Researcher: The target is a cupin from an unclassified Chloroflexota bacterium, with this sequence: MLVQAVEPVIYEDIEALIKDIPPESIVSRTILKTEYGNVTLFGFDAGQSLSEHTSTRPAIMHFLRGEATVTLDEQVVDARPGTWIHMAAGQKHGILARTTVVMLLLLFNATE

The starting binder is a nanobody: EVQLVESGGGLVQAGGSLRLSCVASGINISGHLMAWYRQPPGNERDWVATIRYKYTLYADSVKGRFTVSRDNAKNTLYLQMNSLEPEDTATYYCWDREVQIWGQGTLVTVSS

This is the structural model for those sequences.
């Protein structure tokens, strides 16, 4: 049995939830988990990467701090604070942090 | 054995040009995400440019002055550097994301 929260979830400064990122690491923090999707906040140390892969769920990457090279299928994109990227299900993607990076990942569950 | 070997560095007056080469052996670089980095004396290694297929990205400090390119038939990555400034003085390295290796570097010195 699941009961969805009816109260709002509020973070006045979501970036502040990741203050220190250890050397050579990627850290993550679950922000919201619902039947409709997940929101995760990631912190990358400079030089860290997530290897290219696909997801069965559509997603949004929203960059809050730092600079990254994002791969989207064959394309490369320069991601900076404010960069917002929608990816369809099955789209191949990867992230290489060039500096310390903070990114918000929104994953949407498939509808049936 | 997989190697990346940079060449083409040297001493140049401010305002001058150089072309760096990075010859790969033991791998085929076609389709690889490759990048140029530079390390100024006494400083950390900084990103300069990225190439994958026809897509290129540049650091703000070099936009309009530097051009990254690739000759797949010669298995070689290039960096054309124009309008050089003393701040461009650094050891320049090429990097291949797919095999995660660096070249040995080539020194560029820009005199004022």
């Amino acid at each position: 049995m699941l009961v969805q929260a009816v109260e709002p979830v509020i973070y006045e400064d979501i970036e502040a939830l990741i203050k220190d990122i250890p050397p050579e690491s990627i850290v993550s923090r679950t922000i919201l988990k619902t039947e409709y999707g997940n929101v995760t906040l990631f912190g990358f140390d400079a030089g860290q990467s997530l290897s290219e892969h696909t997801s069965t769920r559509p997603a949004i990457m929203h960059f809050l701090r730092g600079e990254a090279t994002v791969t989207l299928d064959e394309q490369v994109v320069d991601a900076r604070p404010g960069t917002w990227i929608h990816m369809a299900a099955g789209q191949k993607h990867g992230i290489l942090a060039r500096t310390t990076v903070v990114m918000l990942l929104l994953l949407f569950n498939a509808t049936e | 054995e997989v190697q990346l070997v940079e060449s083409g560095g040297g001493l140049v007056q401010a305002g001058g040009s150089l072309r760096l080469s990075c010859v790969a052996s033991g791998i085929n670089i076609s389709g690889h995400l490759m990048a140029w980095y530079r390390q100024p004396p006494g400083n950390e290694r900084d990103w300069v440019a990225t190439i994958r297929y026809k897509y290129t990205l540049y650091a703000d400090s070099v936009k309009g002055r530097f051009t990254v390119s690739r000759d797949n038939a010669k298995n070689t990555l290039y960096l054309q550097m124009n309008s050089l400034e003393p701040e461009d003085t650094a050891t320049y390295y090429c990097w291949d994301r797919e095999v995660q290796i660096w070249g040995q570097g080539t020194l560029v010195t820009v005199s004022s």

How does it sit?

Modeller: Every structure and outcome here is a computed prediction, with no binding measurements behind it. Numbering is sequential along each chain rather than by antibody convention.

The binder's CDR2 lies along the target's strand and loop residues from T71 to D78, using R52, Y53, Y55 and L57. Binder R52 and CDR3's R97 both form salt bridges with target E52, while binder W95 rests on target L96. In the framework, W47 meets target R98, and D60 pairs with target R80, which also lies near the like-charged binder K63.

Researcher: What do L33F and Y55T do?

Modeller: Predicted affinity falls sharply. In the baseline, CDR1's L33 only grazes target T69, T71 and V76, while Y55 lies against target E74 and Q75. The variant has no reliable placement, so new contacts are unknown. Losing the tyrosine ring or crowding position 33 could be responsible.

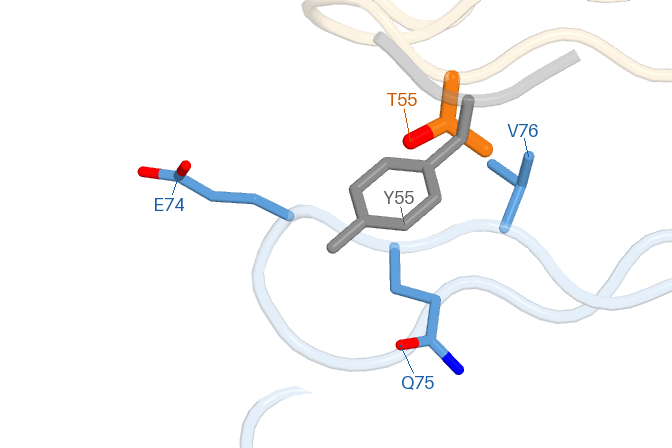
Y55T near target E74, Q75 and V76, with the old side chain gray, the new one orange and target residues blue. The close-ups each come from a single predicted structure, whose polar contacts are dashed; the text follows the consensus of the predictions, so the two can differ.

Researcher: And L33S with L57R?

Modeller: That design underperforms badly in silico. Binder L57 covers target V76, V77 and D78, and the mutant cannot be positioned with confidence. Arginine may suit that partly nonpolar strand poorly despite the nearby aspartate, though serine also removes hydrophobic surface at 33.

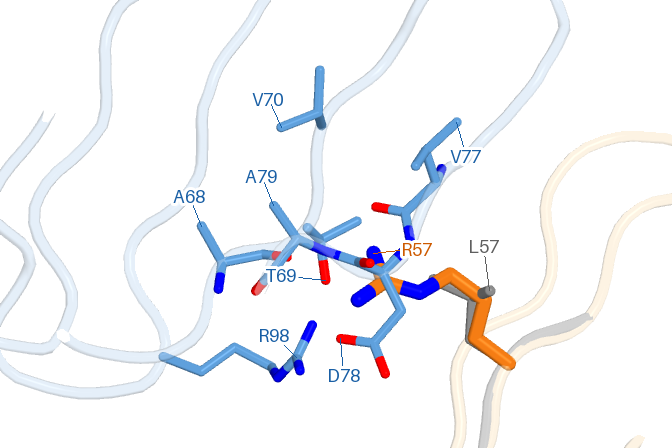
L57R overlaid on the baseline pose, near target T69, V77 and D78.

Researcher: How about Y55N and W95L?

Modeller: The pair is predicted to be very damaging, leaving the binding mode uncertain. Two aromatic rings go at once, one from target E74 and Q75 and the other from target L96. The smaller replacements probably cover less surface.

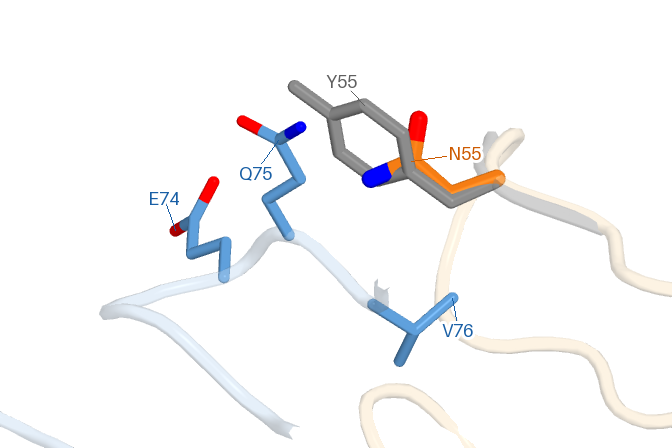
Y55N on the baseline pose, beside target E74, Q75 and V76.

Researcher: What happens with R52Y and R97W?

Modeller: Predicted affinity rises, and this becomes the baseline. Both salt bridges to target E52 disappear. Binder Y52 hydrogen-bonds to that glutamate instead, keeps the arginine's contacts with target T71, E74, V76 and the D73 backbone, and adds Q75. Binder W97 spreads over target E52, T71, G94 and L96. Broad aromatic packing seems worth more here than charge pairing, although neither mutation can take the credit alone.

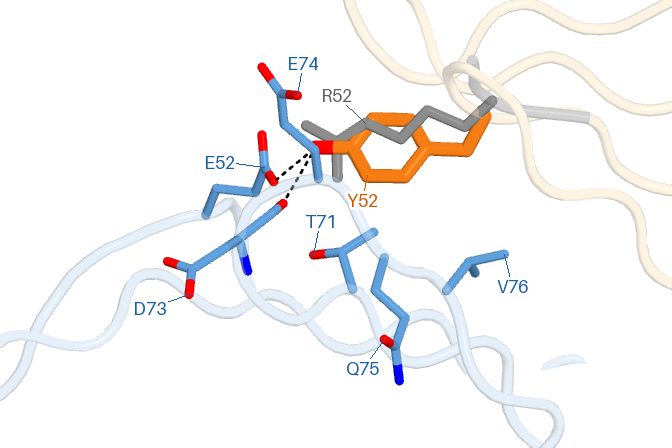
R52Y among target E52, T71, D73, E74, Q75 and V76.

Researcher: What about Y52D and Y53F in CDR2?

Modeller: This is a far poorer predicted binder, with no dependable pose. Aspartate removes the ring at 52 and would bring negative charge near target E52 and E74, so repulsion is plausible. Binder Y53, which touches target E74, loses only its hydroxyl.

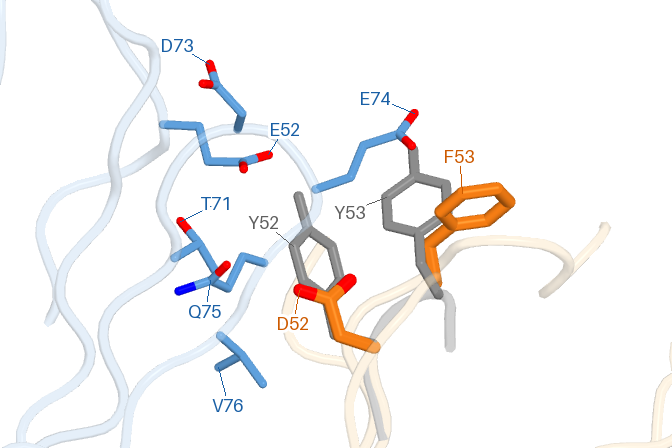
Y52D and Y53F laid onto the baseline pose, near target E52, T71 and E74.

Researcher: And W97R with Q100K in CDR3?

Modeller: By the score it is greatly inferior, and its placement is unresolved. The reversion removes the indole lying across target E52, T71, G94 and L96, while lysine adds another positive charge where Q100 just brushes target S49. The starting design docks with R97, so the reversion may not be the whole explanation.

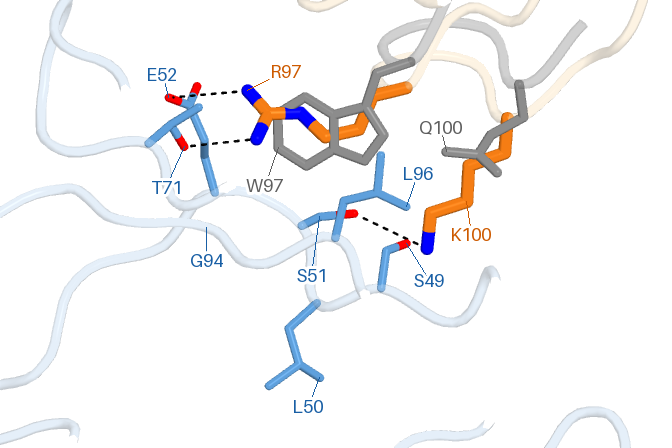
W97R and Q100K with target S49, E52, G94 and L96.

Researcher: How does Y55L with L57R fare?

Modeller: It underperforms heavily in silico and finds no convincing fit. Leucine is hydrophobic but lacks the flat face that Y55 presents to target E74 and Q75. Arginine would again put a charge beside target V76 and V77. Either could matter.

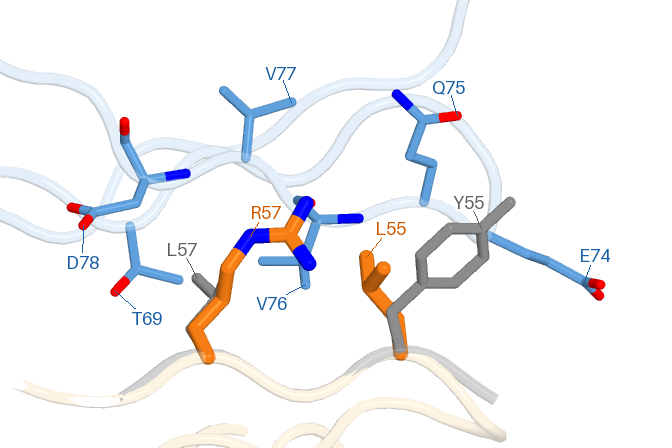
L57R and Y55L overlaid on the baseline pose, along target E74 to D78.

Researcher: Suppose L57R comes with Y55H instead?

Modeller: Predicted affinity again drops steeply, with no trustworthy contacts to inspect. Histidine offers target E74 and Q75 a ring, albeit a smaller, more polar one. The recurring L57R is suspect, but it always has a partner mutation.

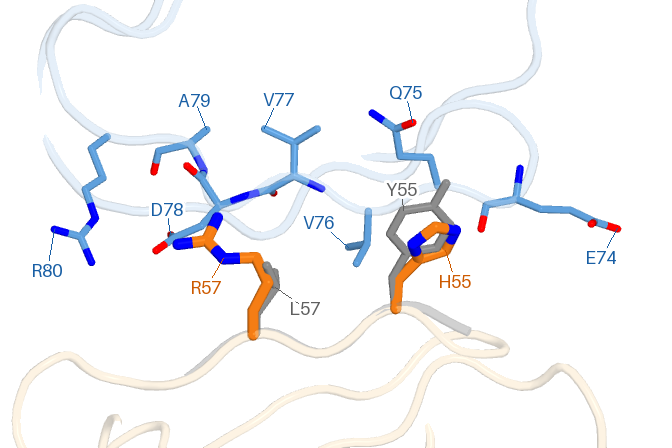
L57R and Y55H on the baseline pose, along target E74 to R80.

Researcher: What do L57I and V99T give?

Modeller: They give a better predicted binder, and both are carried forward. Binder I57 meets target V76, V77 and D78 as leucine does, and framework W47 gains contact with target D78. CDR3 position 99 has no persistent target contact before or after. Isoleucine's branching may seat the binder more snugly, but the contacts don't establish which mutation helps.

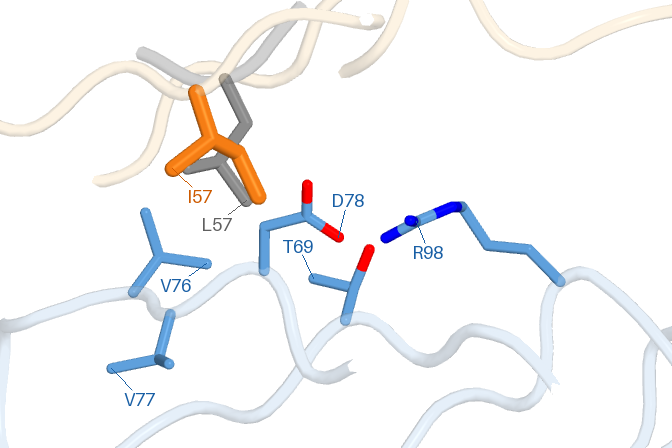
L57I beside target V76, V77, D78 and R98.

Researcher: What about I57Y with W97I?

Modeller: Together they are predicted to be severely damaging, and no clear pose emerges. In this baseline, W97 also touches and hydrogen-bonds to target S49. An isoleucine side chain can supply neither that bond nor the indole's breadth, and tyrosine may be too large where I57 meets the target strand.

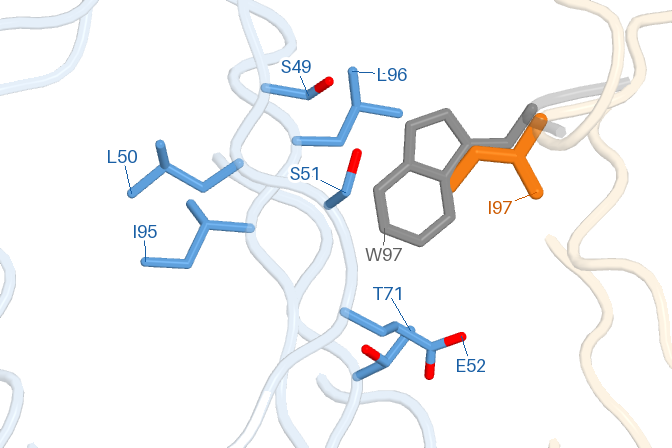
W97I laid onto the baseline pose, near target S49, E52, T71 and L96.

Researcher: And L33Q with I57R?

Modeller: This design is much inferior by the score and cannot be placed reliably. Both mutations put longer, polar side chains where aliphatic ones approach target V76, which may spoil a nonpolar patch of the interface.

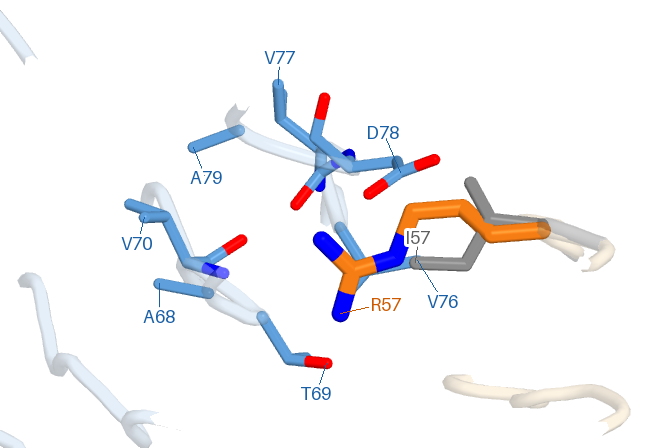
I57R on the baseline pose, beside target V76, V77 and D78.

Researcher: What is the effect of T50L and Y55L?

Modeller: There is a large fall in predicted affinity, and the orientation becomes uncertain. CDR2's T50 only skims target T69 and V76, but that need not mean there is room for leucine. Removing the Y55 ring from target E74 and Q75 could equally explain it.

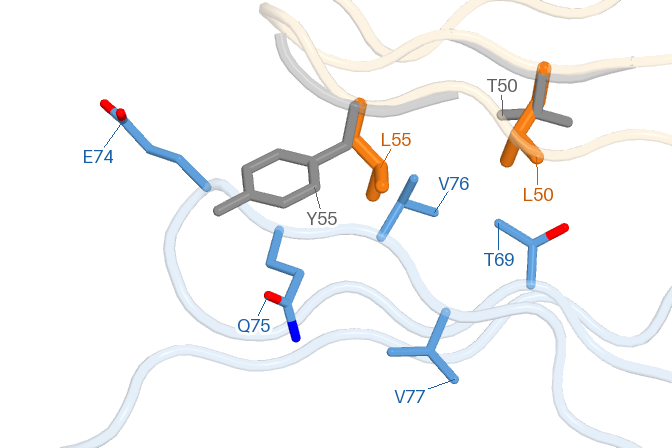
Y55L and T50L overlaid on the baseline pose, near target T69, E74, Q75 and V76.

Researcher: How about Y55V with W95Y?

Modeller: It is a much poorer predicted binder, lacking a well-defined pose. Valine is probably too short to replace tyrosine against target E74 and Q75. Binder position 95 stays aromatic, but its smaller ring may cover target L96 less fully.

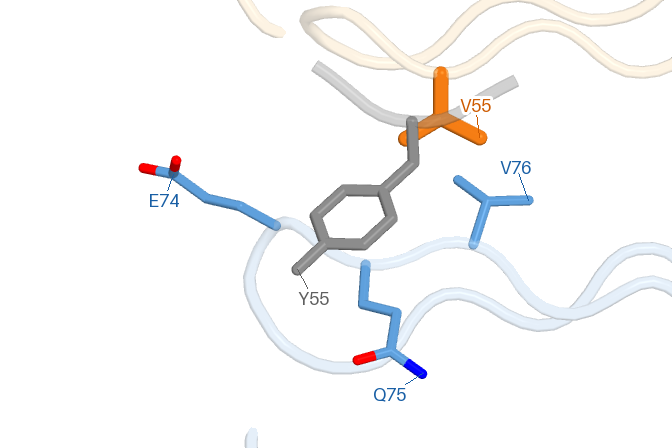
Y55V next to target E74, Q75 and V76.

Researcher: And L33D with T50N?

Modeller: In silico, the pair underperforms by a wide margin, with no credible placement. Both original residues contact target T69 and V76 only lightly, so lost contacts explain little. Burying a charge or disturbing the binder's own loop packing are possibilities.

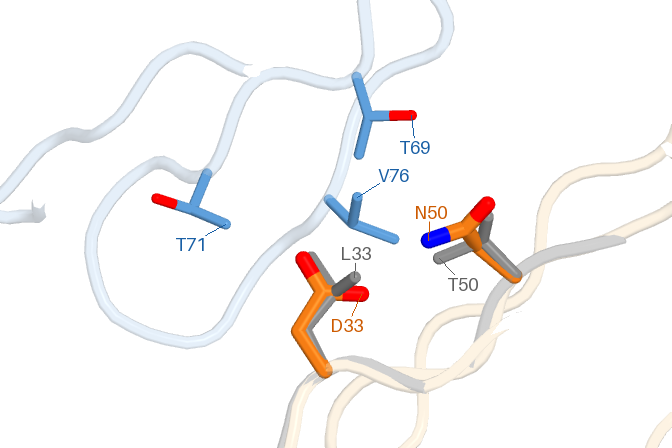
L33D and T50N on the baseline pose, facing target T69, T71 and V76.

Researcher: What happens with Y52W and Y53N?

Modeller: Predicted affinity falls a long way, and the new contacts cannot be assigned. Binder Y52 fits against target T71, E74 and V76 while hydrogen-bonding to target E52, and tryptophan may overfill that space. Asparagine meanwhile removes the neighbouring ring from target E74.

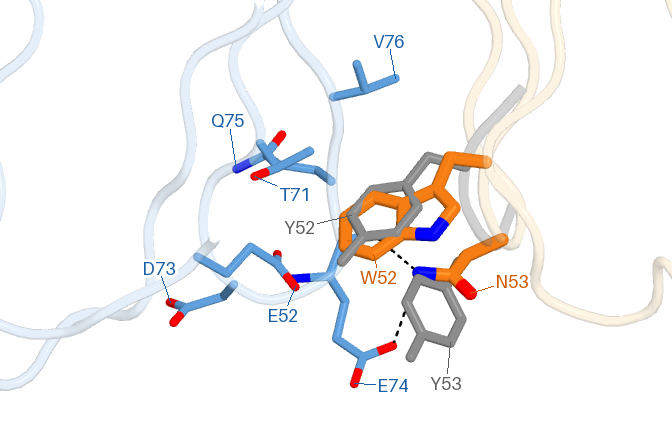
Y52W and Y53N among target E52, T71, E74 and V76.

Researcher: And with Y52H and Y53F?

Modeller: This design outperforms the baseline in silico and replaces it. Binder H52 keeps contact with target T71, E74 and V76, trading the hydrogen bond to target E52 for bonds to the backbone of E74 and Q75. A compact polar ring may match that backbone well, though its effect isn't isolated. Binder F53 still leans on target E74, so the hydroxyl looks dispensable, which points to aspartate as the problem in the earlier Y52D and Y53F pair.

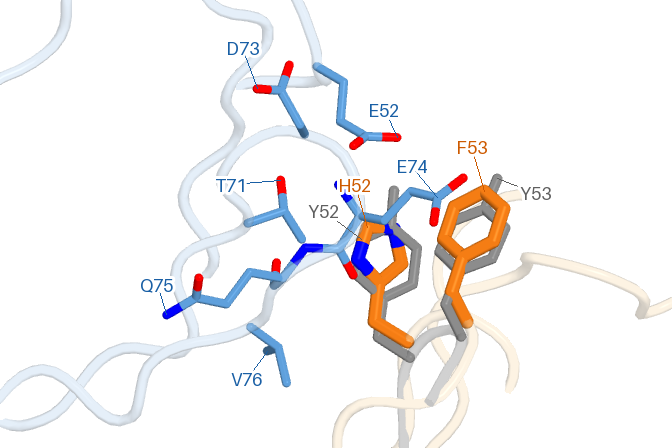
Y52H and Y53F with target E52, T71, E74, Q75 and V76.

Researcher: What do T50V and F53I do?

Modeller: They are predicted to be highly damaging, leaving the pose in doubt. Valine resembles threonine in shape but lacks its hydroxyl, and isoleucine removes the aromatic face against target E74. The ring may matter, as may a structural role for binder T50 that its faint contacts with target T69 and V76 don't reveal.

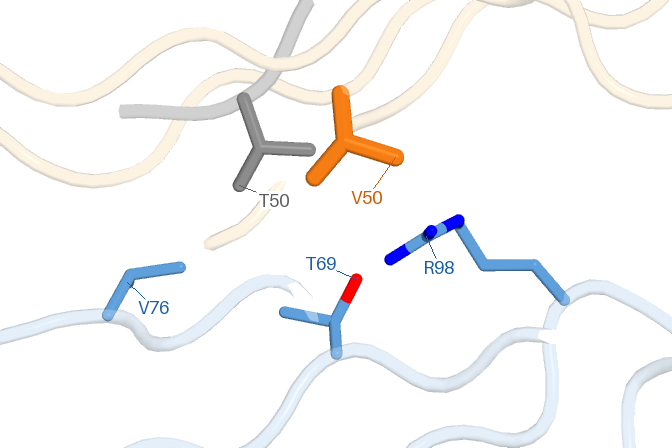
T50V near target T69, V76 and R98.

Researcher: Which design is best overall?

Modeller: The one carrying R52H, Y53F, L57I, R97W and V99T relative to the start. It is a far better predicted binder, with a confidently modelled interface. Its sequence is: EVQLVESGGGLVQAGGSLRLSCVASGINISGHLMAWYRQPPGNERDWVATIHFKYTIYADSVKGRFTVSRDNAKNTLYLQMNSLEPEDTATYYCWDWETQIWGQGTLVTVSS

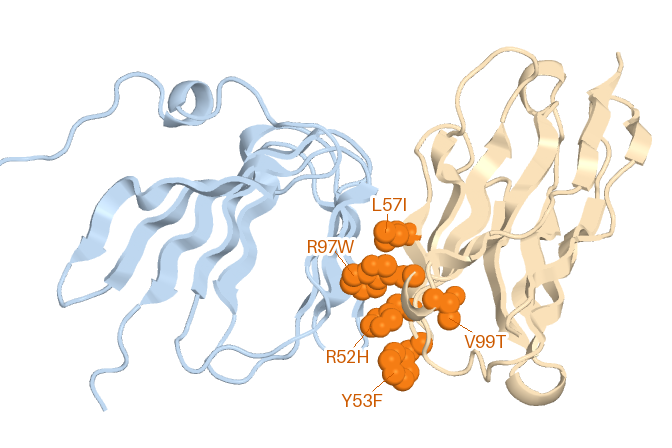
The whole final complex, with the target pale blue, the binder pale orange and side chains that differ from the start as orange spheres.

Researcher: So what does this target want from a binder?

Modeller: The predictions favor close packing and neutral hydrogen bonds over salt bridges to target E52. In CDR2, that means histidine or tyrosine at 52, aromatic rings at 53 and 55 around target E74, and a branched aliphatic residue such as isoleucine at 57 against target V76 to D78. In CDR3, they favor tryptophan at 95 on target L96 and at 97 across target S49, E52, G94 and L96. Framework W47 and D60 complete the interface at target D78, R98 and R80, though neither is tested by mutation.

Designs fare poorly in the predictions when they carry aspartate or tryptophan at binder position 52, arginine or tyrosine at 57, a nonaromatic residue at 53, or replacements for Y55, W95 or W97. The same holds for changes to the lightly contacting L33 and T50. Because the mutations come in pairs, these are inferred preferences rather than separate verdicts on each residue.